Mutations in a minibinder against the starter acyltransferase domain of StmB

The starting design was a 64-residue minibinder with four strands, directed against the starter acyltransferase (SAT) domain of StmB, a non-reducing polyketide synthase from Aspergillus ustus.

Target sequence: LLFGDQTVELIPSLQRLLRLSQSSPTAGVFLQNALDVIQRKTSTLSANERSNIGHFESFESILQKYSHTEDTIGVTHTVVICACRLAELIILVENDPSLLGASSKVTALGLCTGLLPAAALAGSRNISDLVSISVDTVAICFRLALELYRRTRHIEEVPGHWAYTILGIPAREMETLLEDFHRSKSTPSHRNVFIGVEEESWLTLFGPPPEFAQLFSYSAKIESAPKLKLAAYGAVH

Starting design: SFFFIFAAKLLRRKRDGDTTTYRFILYIYFDDDDDPYILKVTPDITVTRDSTELEIVDAERVRR

A model of the two together, with the target as the first chain:
């Protein structure tokens, strides 16, 4: 699966987005273009894939469908969350264009569906460019989620939290803290917590959930730092 | 066994008419029967009006 951004439920996010799009013509255009992309890609799937992935005529129809079913994680769910994040970003940039040029001052933290929107922001020079790249980003999200679905026939949230974005600790210091931790536990190298993504003002650590629990007990500095738990979606079998 | 993508980074975007190619780095975790590893994959994803095609440009196993 894409690097799942999932601390937010689909239904509340979609409801909020539909309300906000009424006041932002730019977000409305993006959402219509995103819907068109999703519809075109869905229409090219085999009948079997289309029945399993779903078909939808509008974001309102998605909201209606998922309001009455158990939460399931799949291609549609992933793509719709990605689209919601992109629309929210478009609205934010519309209201504050300085976000386009201030990557070092803006923490664009992201999971699979969040990292793709963060990448779209980083690659954009103006709002028009952001909208165009965001539509492509929806297509990319669909293609990646479809690849995962085709290989596993099953996308679900990976149990536990395997990644954390940590603010306020420099990478060099974090490397030292992690080395000390692993040495003190004699952790096998394949179970290490490590820096998976390094940016100017934040880090994303990756590792097994039990090791994170022990790490947070070991280091008060890491435990007390502002952090985001990251959900991931993938194949578990 | 399981795997998932846990990080992504856009390296470059190249537009040529109606075609845009995006190059990413993807970090994929694999738990392969108690021998977990990370794969660093570099795909080119080419978006056109009618298609989104993926080509792996590079892949390497990252030491843990």
């Amino acid at each position: 699966l894409l690097f799942g951004d999932q601390t937010v439920e689909l239904i509340p996010s979609l409801q909020r987005l539909l309300r906000l799009s009424q006041s932002s013509p730019t977000a409305g255009v993006f959402l219509q273009n995103a819907l068109d992309v999703i519809q075109r890609k869905t229409s090219t799937l085999s009948a079997n894939e289309r029945s399993n992935i779903g078909h939808f005529e509008s974001f309102e129809s998605i909201l209606q469908k998922y309001s009455h079913t158990e939460d399931t994680i799949g291609v549609t769910h992933t793509v719709v969350i990605c689209a919601c994040r992109l629309a929210e970003l478009i609205i934010l940039v519309e209201n504050d264009p300085s976000l386009l040029g201030a990557s070092s001052k803006v923490t664009a933290l992201g999971l699979c569906t969040g990292l793709l929107p963060a990448a779209a922001l980083a690659g954009s020079r103006n709002i028009s460019d952001l909208v165009s790249i965001s539509v492509d980003t929806v297509a990319i999200c669909f293609r990646l989620a479809l690849e995962l679905y085709r290989r596993t026939r099953h996308i679900e949230e990976v149990p536990g939290h395997w990644a954390y974005t940590i603010l306020g600790i420099p990478a060099r210091e974090m490397e030292t803290l992690l080395e000390d931790f692993h040495r003190s536990k004699s952790t096998p190298s394949h179970r290490n917590v490590f820096i998976g993504v390094e940016e100017e003002s934040w880090l994303t650590l990756f590792g097994p959930p039990p090791e994170f629990a022990q790490l947070f007990s070991y280091s008060a500095k890491i435990e007390s730092a502002p952090k985001l738990k990251l959900a991931a979606y993938g194949a578990v079998h | 066994s399981f795997f998932f993508i846990f990080a992504a980074k856009l390296l470059r975007r190249k537009r040529d008419g109606d075609t845009t190619t995006y190059r990413f780095i993807l970090y994929i975790y694999f738990d392969d029967d108690d021998d977990p590893y990370i794969l660093k994959v570099t795909p080119d994803i080419t978006v056109t009006r009618d298609s989104t095609e993926l080509e792996i440009v590079d892949a390497e196993r990252v030491r843990r």

All structures described here were computer models, and all effects on binding were predicted from them rather than measured.

The binder's first strand began with backbone hydrogen bonds from Ser1 and Phe3 to target His237 and Ala235. Its Phe2, Phe4 and Tyr29 gathered around target Trp162, while its Phe6 and Ile38 met target Phe206 and Phe194, respectively. Elsewhere, binder Tyr22, Phe24, Ile45 and Val47 covered Ile140 on a target helix, and binder Arg13 formed a salt bridge with target Asp129. Each candidate was made from, and compared with, the parent sequence, meaning the best design up to that point.

1. For Ile5Leu with Phe6Ile, the predicted outcome was essentially no change in affinity. Binder Ile5 had lacked a steady partner, whereas leucine touched target Cys112 and made a backbone hydrogen bond to target Tyr233. Isoleucine at position 6 kept target Phe206 and added Leu111. The pose shifted, however, and binder Phe2 left target Trp162, so gains and losses may have cancelled. Neither mutation was kept.

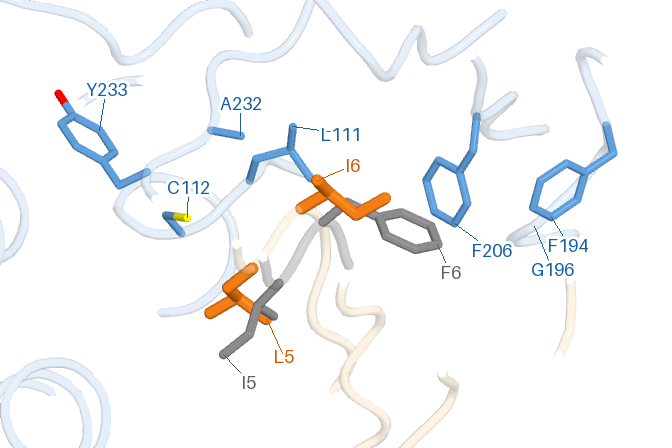
Ile5Leu and Phe6Ile near target Leu111, Cys112, Phe206 and Tyr233, with old side chains in gray, new ones in orange and target residues in blue. These views use one predicted model apiece and draw its polar contacts as dashes; only those that persist from model to model count as bonds in the text.

2. The computed binding outcome for Phe4Met, Phe6Ile and Ser51Asp was a wash, and the parent sequence stood. Methionine retained target Trp162 and Ala232 but gave up Val158 and Phe206, although binder position 6 still covered the latter. The new loop aspartate, like the serine, only grazed target Lys41. A new salt bridge from binder Asp50 to target Arg40 may have helped offset the lost packing.

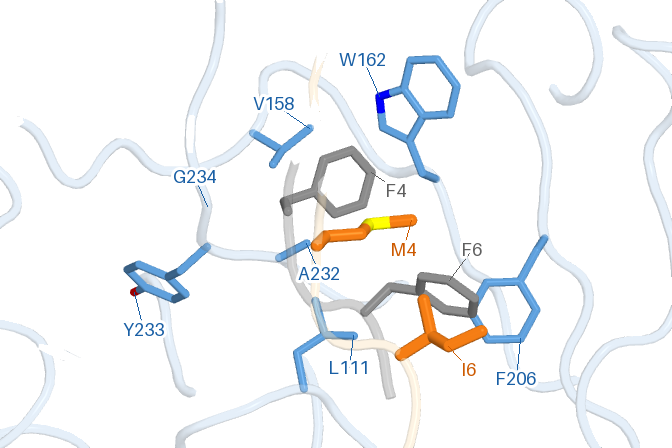
Phe4Met and Phe6Ile beside target Val158, Trp162, Phe206 and Ala232.

3. With Ile5Leu and Ala7Gly, the modelled hold on the target was about the same. Leucine now rested against target Leu111, while position 7, also in the first strand, was marginal to the interface before and after. Binder Phe3 lost its backbone hydrogen bond to target Ala235, and binder Ser51 gained one to target Lys41, apparently an even exchange. The candidate was set aside.

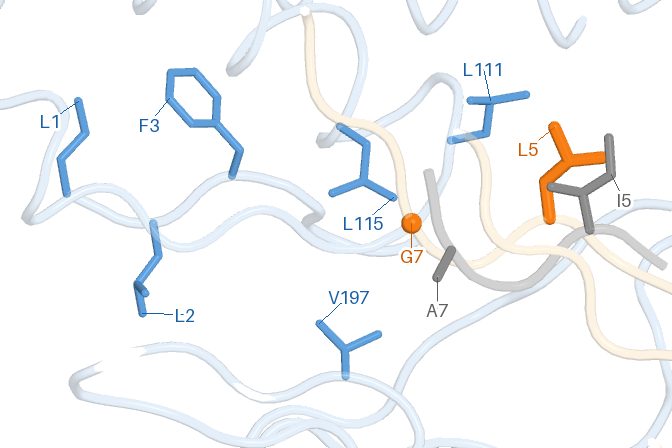
Ile5Leu and Ala7Gly with target Leu111, Leu115 and Val197.

4. Phe2Asn, Phe6Val and Tyr29Phe appeared to leave predicted affinity lower, and were dropped. In the parent sequence, Phe2 lay against target Val158, Trp162 and Val236, and the other two rings met target Phe206 and Trp162. The candidate could not be placed reliably, so its contacts were unknown. A polar amide would be expected to suit the nonpolar surroundings of position 2 poorly, but its effect could not be separated from the others.

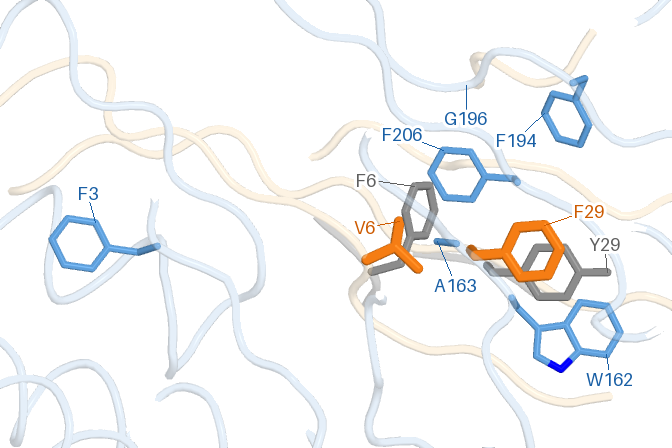
Phe6Val and Tyr29Phe with target Trp162, Phe194 and Phe206.

5. Phe2Leu with Ala8Val was predicted to benefit binding, and this candidate became the parent sequence. Leucine met the same target residues as the ring had, Val158, Trp162 and Val236, and valine stayed on target Leu115. A salt bridge also appeared between binder Asp34 and target Arg191. Leucine may have fitted its patch more comfortably, and valine generally favors strands more than alanine does, but neither mutation was tried alone.

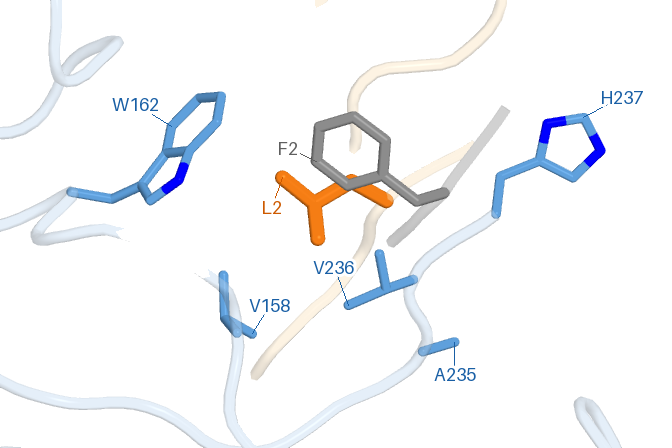
Phe2Leu among target Val158, Trp162 and Val236.

6. For Leu2Asn with Phe6Ile, the prediction was a loss of affinity. Asparagine kept only target Val236, leaving Val158 and Trp162, and binder Tyr29 also parted from that tryptophan. Isoleucine remained on target Phe206 and gained a backbone hydrogen bond to target Gly110. The result again suggested that position 2 needed a nonpolar side chain, and the pair was discarded.

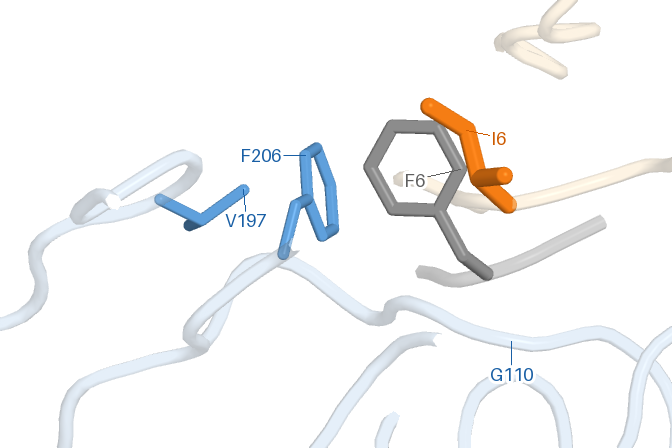
Phe6Ile beside target Gly110, Val197 and Phe206.

7. Against the parent sequence, the computed outcome for Ser1Arg, Leu2Trp and Phe6Tyr was a loss. Arginine preserved the backbone hydrogen bond to target His237. Tryptophan kept target Val158 and Val236 but exchanged Trp162 for Pro159, while tyrosine extended from target Phe206 to Gly196 and Val197. Binder Asp34 lost its salt bridge. The indole may have been too bulky to sit where leucine had, and none of these mutations was retained.

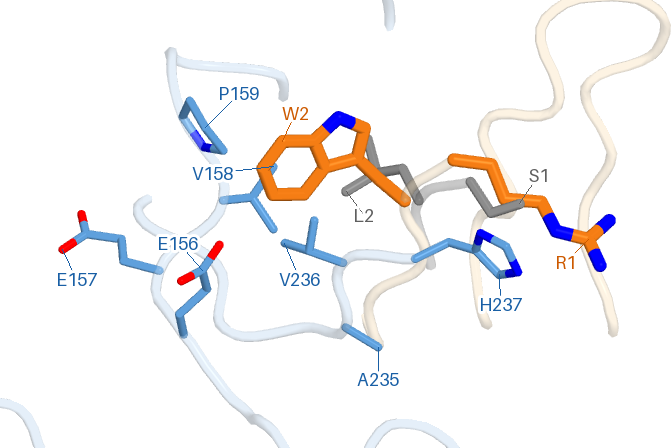
Ser1Arg and Leu2Trp near target Val158, Pro159, Val236 and His237.

8. With Val47Arg, Asp50Trp and Arg63Phe, the predicted hold loosened greatly, and the candidate was rejected. Binder Val47, in the third strand, had rested on target Asp136 and Ile140. In the binder's loops, Asp50 had brushed target Arg40 and Arg63 had lain against target Phe194. No dependable pose emerged. A long, charged arginine might have disrupted packing on the helix despite the nearby aspartate, though either loop mutation could also have contributed.

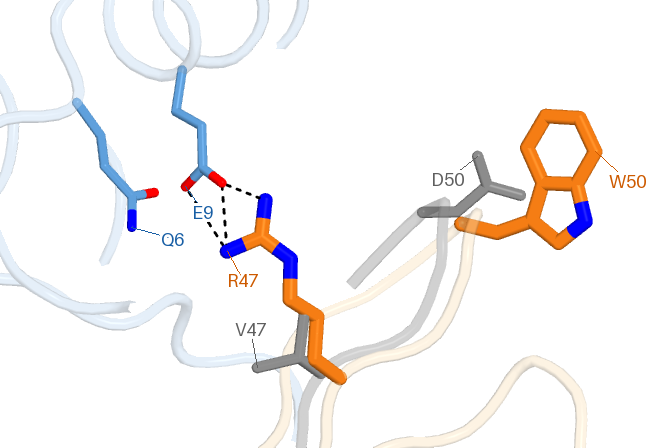
Val47Arg and Asp50Trp with target Gln6 and Glu9, the parent binder overlaid on the new pose.

9. Asp34Gly and Pro36Gln seemed to leave computed affinity where it was. Glycine removed the loop's salt bridge to target Arg191. In the third strand, where proline had touched only target His190, glutamine also reached target Arg191, Phe194 and Pro208 and hydrogen-bonded to the backbone of target Asn192. These additions may have balanced the missing bridge and the loss of binder Ser1's backbone bond. The parent sequence was unchanged.

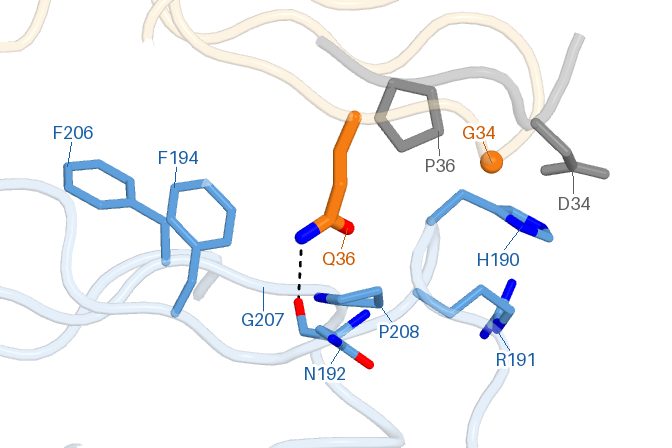
Asp34Gly and Pro36Gln beside target His190, Arg191, Asn192 and Pro208.

10. Leu2Phe with Phe6Ile was predicted to be detrimental, and was not adopted. The restored ring met target Val158, Trp162 and Val236 just as leucine had, and isoleucine added target Leu111 to Phe206. Binder Asp34 lost its salt bridge, but binder Lys9 gained one with target Glu199. The contacts offered no clear explanation. Since Phe6Ile had appeared in two neutral candidates, the result hinted at a preference for leucine at position 2.

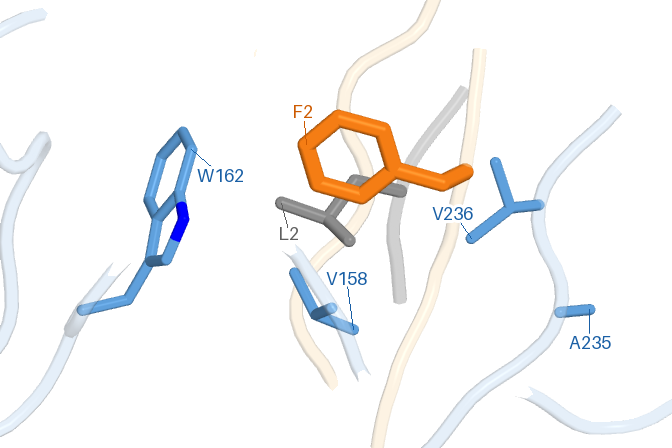
Leu2Phe among target Val158, Trp162, Ala235 and Val236.

11. For Phe4Met, Phe6Ile and Tyr29Phe, the predicted outcome was a slight loss of affinity, and the parent sequence remained. Methionine held target Val158 and Trp162 but lost Ala232. Isoleucine kept target Phe206 and added Leu109, and the ring at position 29 stayed on target Trp162. A flexible methionine may have filled its site less fully than phenylalanine, although the cost was evidently small, as candidate 2 had tolerated it.

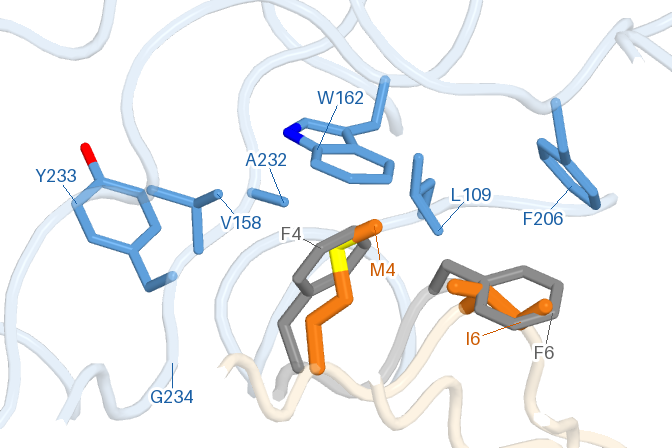
Phe4Met and Phe6Ile with target Leu109, Trp162, Phe206 and Ala232.

12. The modelled binding outcome for Ser1Gln, Leu2Glu and Pro36Leu was a large loss, and all three were abandoned. Binder Ser1 had bonded through its backbone to target His237, and binder Pro36 had touched target His190. The new arrangement was too uncertain to interpret. A plausible cause was the charge at position 2, because a carboxylate is costly to bury against target Val158, Trp162 and Val236, where leucine had sat.

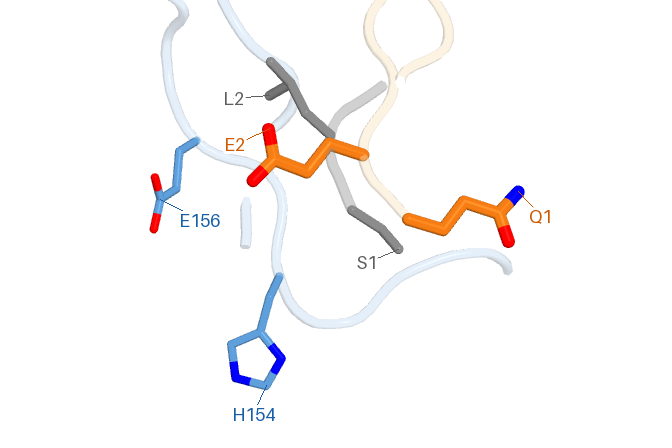
Ser1Gln and Leu2Glu with target His154 and Glu156, the parent binder overlaid on the new pose.

13. With Phe4Leu and Asp34Tyr, the computed hold on the target loosened. Leucine retained the ring's target partners, Val158, Trp162 and Ala232, whereas tyrosine gave up the salt bridge to target Arg191 and found no lasting contact. That bridge had been removed without a net penalty in candidate 9, so the smaller side chain at position 4 may have shared responsibility. Neither mutation went forward.

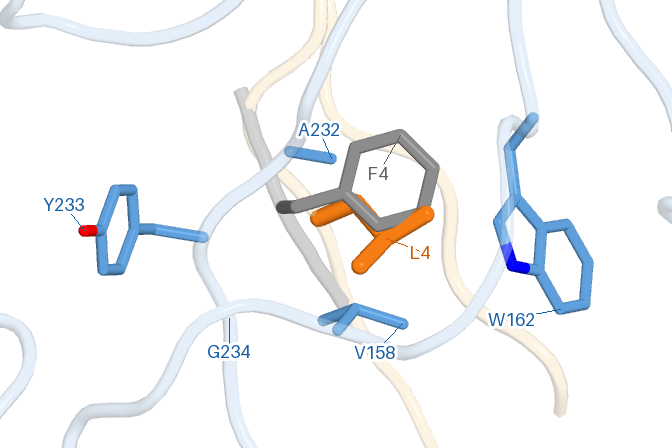
Phe4Leu beside target Val158, Trp162 and Ala232.

14. Tyr22Ser with Pro36Gln appeared to leave predicted affinity far lower, and was rejected. The second-strand tyrosine had lain across target Asp136 and Ile140 and hydrogen-bonded to the aspartate, a double role for which serine is probably too short. The proline had met target His190. No trustworthy pose was obtained, but the tolerance of Pro36Gln in candidate 9 made the missing tyrosine the likelier cause.

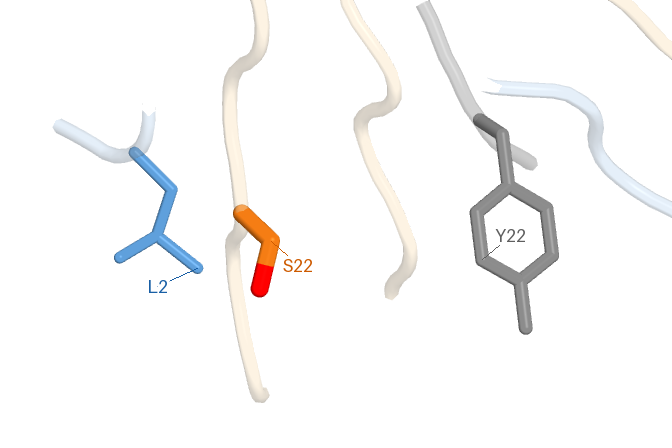
Tyr22Ser with target Leu2, the parent binder overlaid on the new pose.

15. Tyr29Phe, Pro36Gln and Leu54Ile were together predicted to favor binding, and gave the new parent sequence. Without its hydroxyl, the ring at position 29 touched target Phe194 as well as Trp162. Glutamine extended proline's contact with target His190 to Arg191 and Pro208. In the fourth strand, isoleucine settled against target Arg143, which leucine had only skimmed. The benefit may have been collective, since the first two mutations had each appeared earlier without a gain.

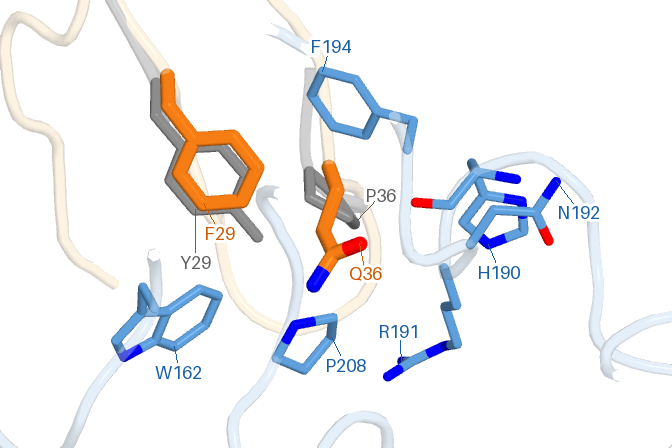
Tyr29Phe and Pro36Gln near target Trp162, His190, Arg191, Phe194 and Pro208.

16. For Gln36Ser with Ile38Gln, the prediction was a large loss of affinity, and the pair was dropped. These third-strand positions had covered target His190, Arg191, Pro208 and Phe194, and the candidate had no reliable placement. Serine would lack glutamine's reach, while glutamine at position 38 would put a polar group where isoleucine had met the ring of target Phe194. Either could have mattered.

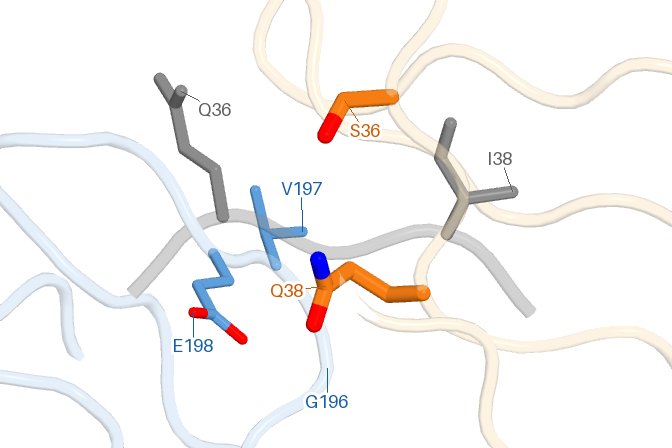
Gln36Ser and Ile38Gln with target Gly196, Val197 and Glu198, the parent binder overlaid on the new pose.

17. Relative to the parent sequence, the computed outcome for Ser1Asn, Thr20Arg and Ile54Lys was a heavy loss, and none was kept. Binder Ser1 had contributed through its backbone, and binder Thr20 had scarcely reached target Asp136. Binder Ile54 had leaned on target Arg143, so lysine there might have replaced packing with charge repulsion. The candidate's pose was too doubtful to confirm this.

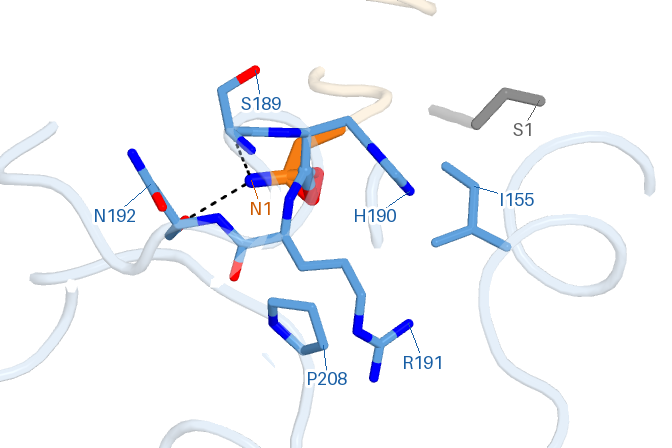
Ser1Asn with target Ser189, His190 and Arg191, the parent binder overlaid on the new pose.

18. With Ile5Leu, Asp32Glu and Asp35Glu, the predicted hold tightened, and all three were carried forward. Leucine lay against target Cys112 and Leu115, where isoleucine had made no steady contact. Binder position 32 stayed clear of the target, and position 35 still only grazed target His190. The added nonpolar packing was the most visible explanation, but Ile5Leu had brought no net gain in candidates 1 and 3, so the surrounding sequence or the glutamates may also have counted.

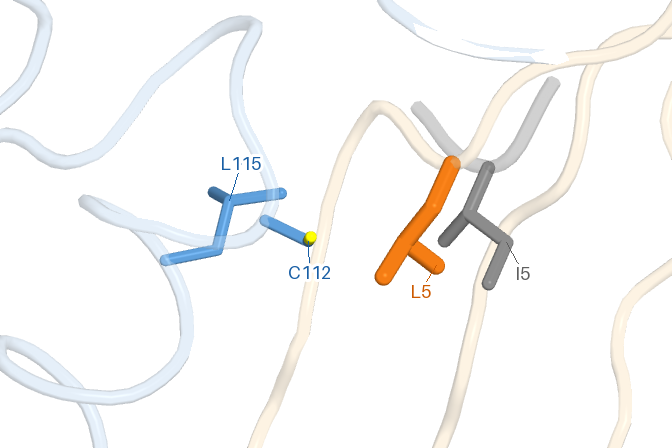
Ile5Leu beside target Cys112 and Leu115.

Candidate 18 was the best design overall, carrying Phe2Leu, Ile5Leu, Ala8Val, Tyr29Phe, Asp32Glu, Asp35Glu, Pro36Gln and Leu54Ile. It was predicted to bind far better than the starting design, although its interface was modelled with only moderate confidence.

Final design: SLFFLFAVKLLRRKRDGDTTTYRFILYIFFDEDDEQYILKVTPDITVTRDSTEIEIVDAERVRR

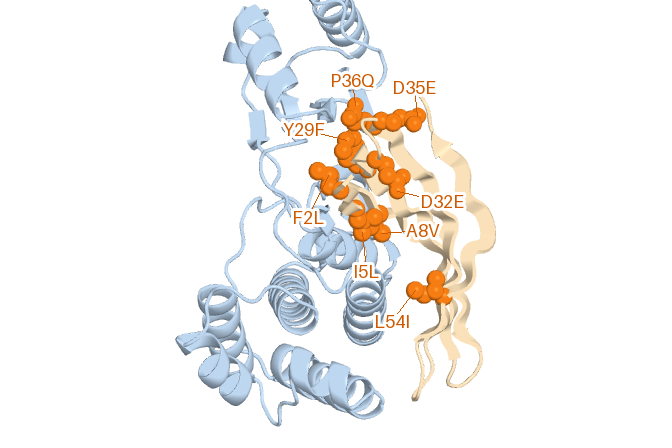
The final complex, with the target in pale blue, the binder in pale orange and side chains that differ from the start as orange spheres.

The predictions favored a binder that covered two largely nonpolar regions, though every preference was inferred from mutations made in combination. Around target Val158, Trp162, Phe194 and Phe206, they favored leucine at binder position 2, phenylalanine at 4, 6 and 29, and isoleucine at 38. Binder Leu5 and Val8 extended this packing to target Leu115, while the backbone of binder positions 1 and 3 paired with the target's terminal strand. Glutamine at binder position 36 accompanied a gain, although it was not among the main contacts of the final model.

On the helix bearing target Asp136, Ile140 and Arg143, the predictions favored a tyrosine at binder position 22, able both to pack and to hydrogen-bond, with branched nonpolar side chains at 47 and 54. Binder Arg13, Phe24, Ile45 and Thr52 also served this region but were never varied. The choices to avoid, on the predicted evidence, were polar, charged or very bulky residues at binder position 2, a small residue at 22, a polar one at 38 together with a short one at 36, and positive charge at 47 or 54.